Student: The target is a bacterial HxlR-family transcriptional regulator: MATQQKSLCPINLALEVFGDRWSLLIVRDMMFAGKRHFREFLQSEEGISSNILTERLGKLVECGVLGKTDDPTHKQKAIYSLTPMGIDLLPVVTQIGIWGRKHTAATKASGAPAAALEKGGPPLQKKMRASLRKAHLGRADTA

The starting binder is an antibody Fv: VH: QVQLQQSGAELVKPGASVKLSCKASGYTFTNHSMYWVKQRPGQGLEWIGEILPRSGLTNFNEKFKSKATLTVDKSSSTAYMQLSSLTSEDSAVYYCTRSRYSQYWGQGTLVTVSA VL: DIQMTQSPASLSVSVGETVTITCRASENIFLNVAWYQQKQGKSPQLLVYAAIILNDGVPSRFSGSGSGTQYSLKINSLQSEDFGSYYCQHHLGSRVTFGGGTKLEIK

Where do they meet?

Tutor: VH faces the target's Q43 and the loop at E45. VL covers F32 to G34 and helical surfaces from K108 to A135. Numbering is sequential along each chain, and residues without VH or VL belong to the target. The structures and binding effects, however plausible, are all computed rather than measured.

Student: What does VH Y101V + VL D56E do to binding?

Tutor: It is predicted to stay about the same, so the starting design remains the current lead. Valine gives up the ring's packing against A109 and A112, and glutamate loses the salt bridge to K108. New contacts may compensate, including hydrogen bonds from VH S99 to E45 and VL Y49 to the K108 backbone.

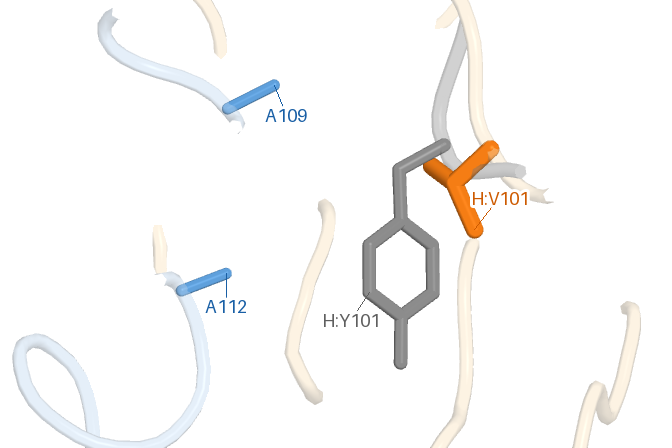
VH Y101V beside A109 and A112, with the old side chain gray, the new one orange and target residues blue. Only one of the repeated predictions is pictured each time, with dashes for its possible hydrogen bonds; the description keeps to bonds found in a majority of the models.

Student: Does VH L57Y + VH R100M outperform the current lead?

Tutor: No, it is predicted to underperform. In CDR-H2, leucine only grazed L42 and Q43, whereas tyrosine rests against Q43 and hydrogen-bonds to it. VH 100 hardly reaches A109 with either side chain. These contacts don't explain the decline.

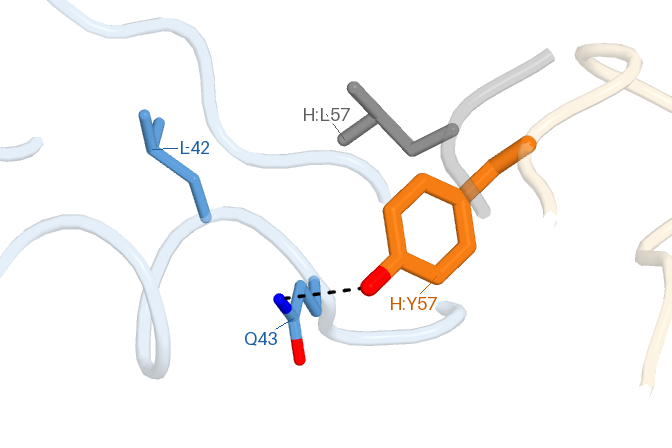
VH L57Y near L42 and Q43.

Student: Is VH L57Y + VH S99V a stronger binder or a weaker one?

Tutor: A weaker one, by prediction. Tyrosine lies against L42 and Q43, but valine in CDR-H3 loses serine's faint contact with E45, and VL F30 leaves L132. Removing a hydroxyl near a carboxylate may be costly, though the tyrosine could also be responsible.

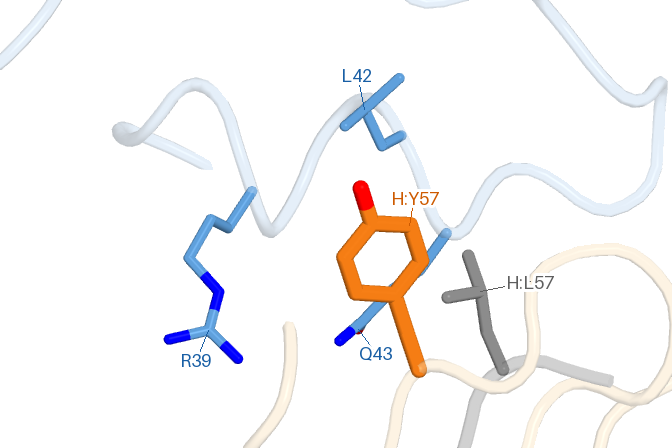
VH L57Y with R39, L42 and Q43.

Student: What is the consequence of VH R54K + VL L92F?

Tutor: Predicted binding strengthens, making this the current lead. Lysine drops arginine's hydrogen bond to the E45 backbone, while VH L52 and VH S99 engage E45. In CDR-L3, phenylalanine covers A33 and G34 as leucine did. A flat ring may suit such small residues, but neither change is tested alone.

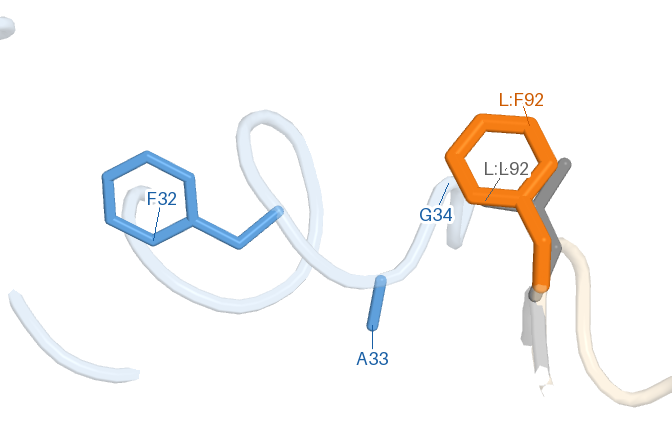
VL L92F beside F32, A33 and G34.

Student: Does VH T58I + VL F30Y beat that?

Tutor: No, it is predicted to bind far more weakly. Isoleucine loses the backbone hydrogen bond VH T58 made to R39. In CDR-L1, tyrosine keeps M128 and S131 and bonds to the S131 backbone, but loses L132. Its hydroxyl may sit poorly in this largely hydrophobic patch.

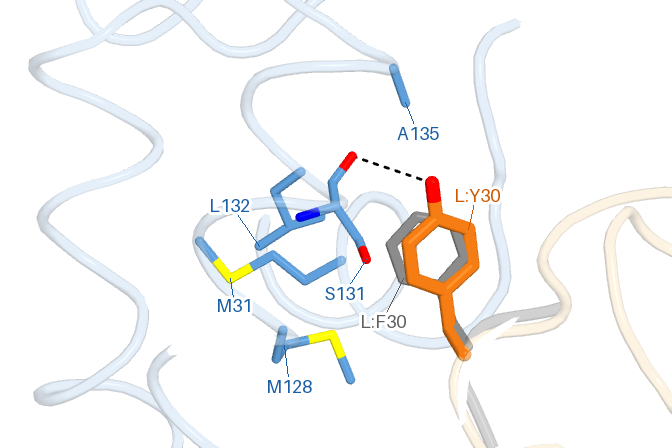
VL F30Y among M31, M128, S131, L132 and A135.

Student: Stronger or weaker with VH S33N + VL G93A?

Tutor: Stronger in the model, and both changes carry forward. In CDR-H1, asparagine keeps the backbone bond to E45 and adds hydrogen bonds to Q43's side chain and backbone, plausibly through its longer reach and amide group. VH E50 and VH L57 also close on Q43. Alanine preserves glycine's backbone bond to A33, and its own contribution is unclear.

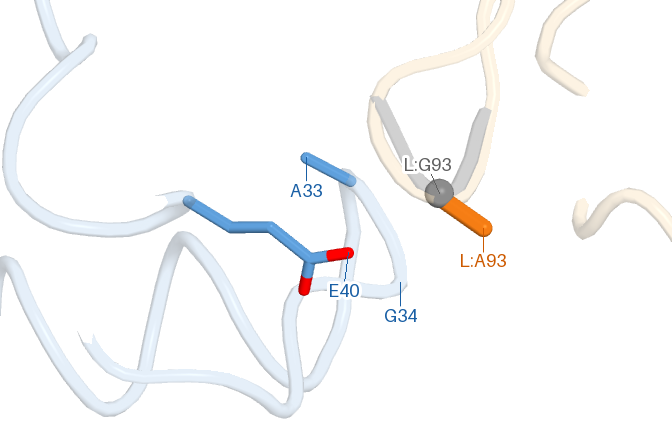
VL G93A near A33, G34 and E40.

Student: How does VH E50N + VL S94Y affect binding?

Tutor: It is expected to become much weaker. Asparagine retains little of glutamate's contact with Q43. Tyrosine keeps serine's contact with E40 and hydrogen-bonds to Q43, but VH N33 loses its bonds there, and VH L57 leaves R39. The new bond apparently cannot replace the disrupted network.

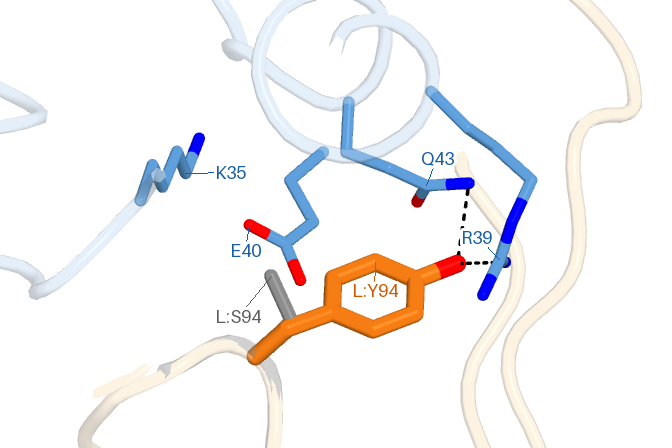
VL S94Y with K35, R39, E40 and Q43.

Student: Does VH R100M + VL I52S do better than the current lead?

Tutor: No, they are predicted to perform alike, so neither change is kept. VH 100 stays peripheral. In CDR-L2, serine gives up isoleucine's packing against A116 and K119 but keeps the backbone bond to K119, suggesting that bulk matters little here.

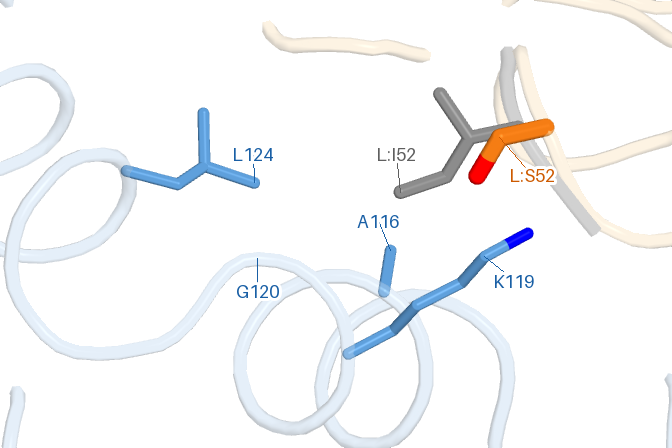
VL I52S beside A116, K119, G120 and L124.

Student: Which describes VH L57Y + VL Y49D, stronger or weaker?

Tutor: Neither; modelled binding is about equivalent, and the current lead stays. Tyrosine keeps L42 and the backbone bond to Q43, but loses leucine's packing with R39 and Q43. The framework aspartate keeps A112 and loses K108. The contacts don't explain why these losses are tolerated.

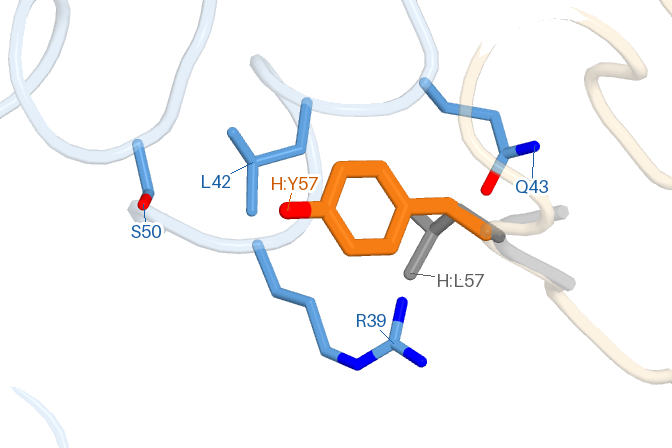
VH L57Y near the target's R39, L42, Q43 and S50.

Student: What follows from VH S99H + VL F92M?

Tutor: Weaker predicted binding. Histidine meets A109 instead of hydrogen-bonding to E45. Methionine holds G34 but not A33, and VL S94 leaves E40. Either the missing polar bond or the missing ring could account for it.

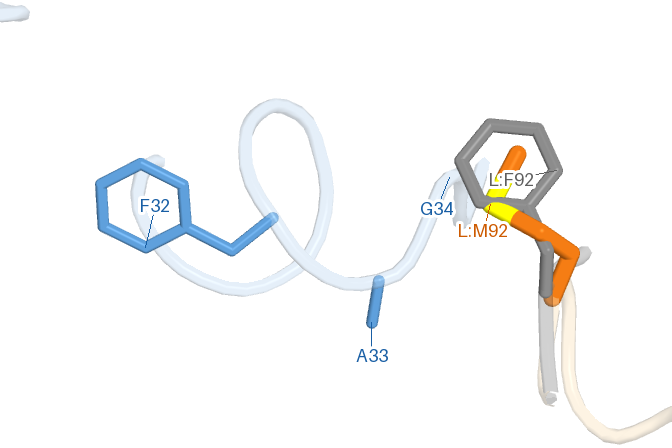
VL F92M next to F32, A33 and G34.

Student: Does VL A50G + VL F92Y outperform the current lead?

Tutor: No, their predicted binding is similar, and this mutant is set aside. Glycine lacks the methyl that rested on A112. Tyrosine covers A33 and G34 just as phenylalanine does, consistent with either ring fitting.

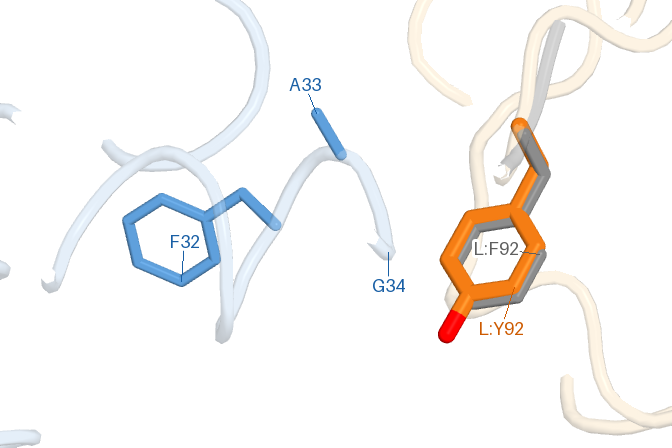
VL F92Y against F32, A33 and G34.

Student: Is VH T58M + VL L31R stronger or weaker?

Tutor: Weaker, as computed. Methionine retains the backbone bond to R39. Arginine nearly loses leucine's contact with L124, and neighboring binder residues let go of A112 and A116. A long, charged side chain probably suits this hydrophobic spot poorly, though methionine may contribute.

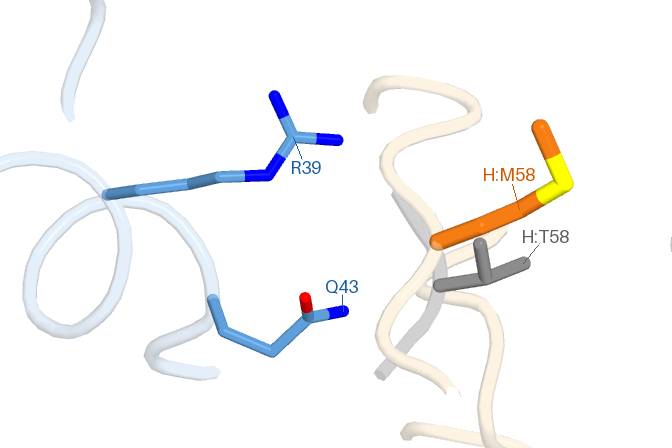
VH T58M beside R39 and Q43.

Student: What effect does VL F30M + VL I53L have?

Tutor: Binding is predicted to strengthen, and this becomes the current lead. Methionine keeps the ring's contacts with M128, S131 and L132, while VL L31 now reaches M128. In CDR-L2, leucine retains A112, A115 and A116 and adds K119. Both stay hydrophobic, so better shape matching is a likely reason, with the credit unresolved between them.

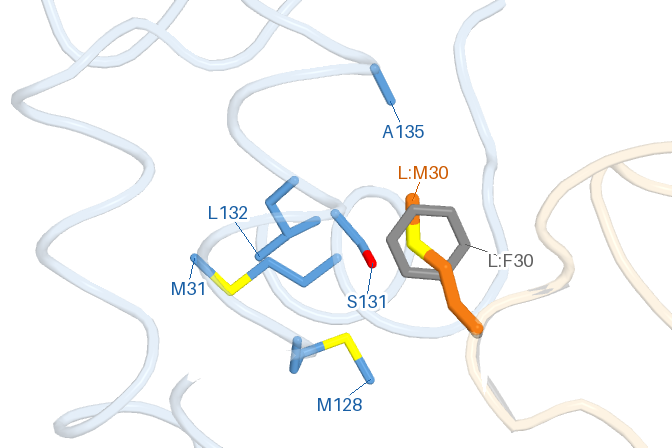
VL F30M among M31, M128, S131, L132 and A135.

Student: Does VH S99N + VL L53F improve on it?

Tutor: No, it falls short in the predictions. Asparagine still hydrogen-bonds to E45. Phenylalanine keeps the alanines but loses K119, while VL L31 leaves L124 and M128, and VH Y101 leaves A112. The larger ring may disturb how the antibody sits against these helices.

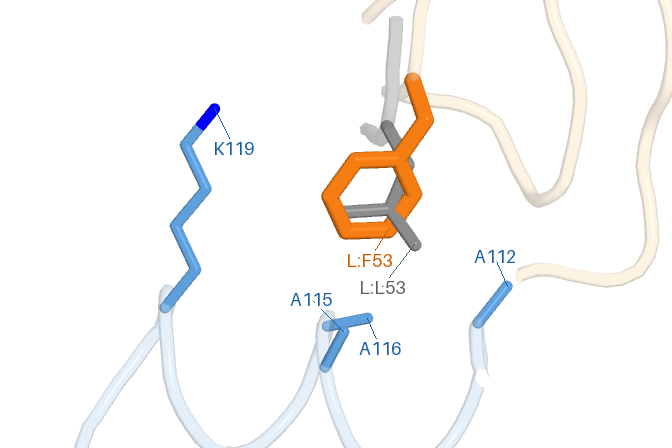
VL L53F along A112, A115, A116 and K119.

Student: Would you call VL A50S + VL F92L stronger or weaker?

Tutor: Weaker, according to the model. Serine still touches A112, and VL Y49 gains a hydrogen bond to R101. Leucine, however, loses A33, and VL S94 leaves E40, just as in the VL F92M mutant. That hints at a preference for a ring, although leucine did reach A33 in the starting design.

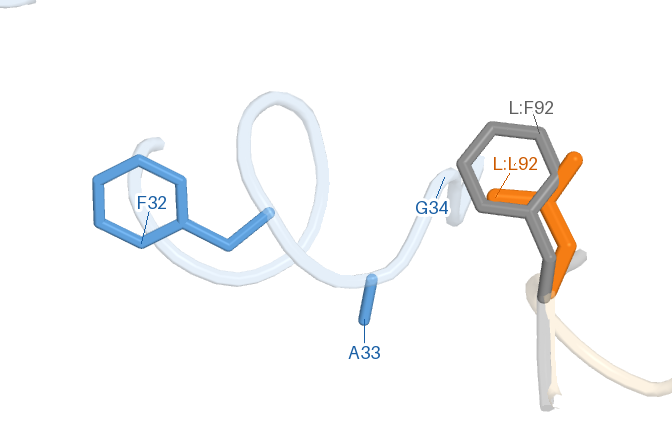
VL F92L beside F32, A33 and G34.

Student: What happens to binding with VH N33S + VL L53T?

Tutor: It is predicted to weaken greatly. Serine keeps the backbone bond to E45 but loses asparagine's bonds to Q43, and the CDR-H2 contacts there rearrange. Threonine, shorter and more polar than leucine, has no lasting hold on A112, A115, A116 or K119. Both patches suffer, so their shares can't be separated.

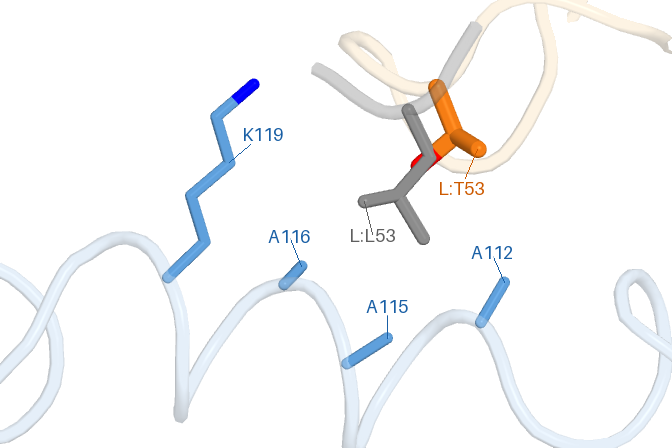
VL L53T near A112, A115, A116 and K119.

Student: Which design is best overall?

Tutor: The one carrying VH S33N + VH R54K + VL F30M + VL I53L + VL L92F + VL G93A. It is predicted to bind far better than the start, with a confidently modelled interface.

Its sequence is: VH: QVQLQQSGAELVKPGASVKLSCKASGYTFTNHNMYWVKQRPGQGLEWIGEILPKSGLTNFNEKFKSKATLTVDKSSSTAYMQLSSLTSEDSAVYYCTRSRYSQYWGQGTLVTVSA VL: DIQMTQSPASLSVSVGETVTITCRASENIMLNVAWYQQKQGKSPQLLVYAAILLNDGVPSRFSGSGSGTQYSLKINSLQSEDFGSYYCQHHFASRVTFGGGTKLEIK

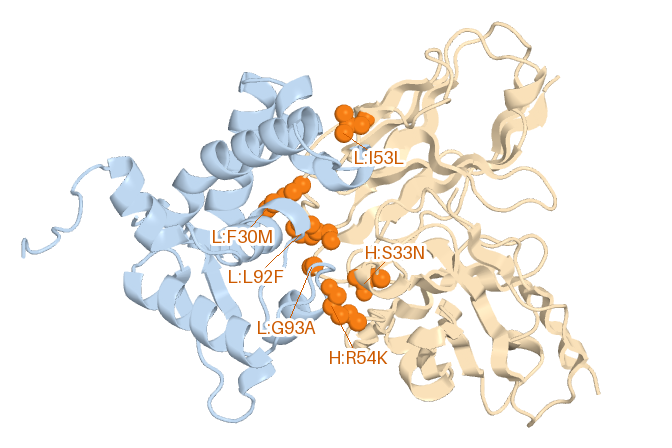
The final complex, with the target pale blue, the binder pale orange and side chains that differ from the start as orange spheres.

Student: So what does this target want from a binder?

Tutor: Around Q43 and E45, the predictions favor compact hydrogen-bonding side chains, VH N33 and VH S99, supported by VH E50 and VH L57, with VH T58's backbone bonded to R39.

On the helices, they favor medium-sized hydrophobic side chains: VL L53 along A112 to K119, and VL M30 and VL L31 against the patch from L124 to L132. Over A33 and G34, they favor an aromatic ring at VL 92, beside VL A93's backbone bond. VH 100, VH 101, VL 49, VL 52 and VL 56 appear more forgiving.

Because changes come in pairs, the warnings are inferences. The predictions argue against tyrosine at VL 30, charge at VL 31, a ring or a short polar residue at VL 53, replacing VH T58 or VH S99, and buying a new hydrogen bond at the expense of the network around Q43.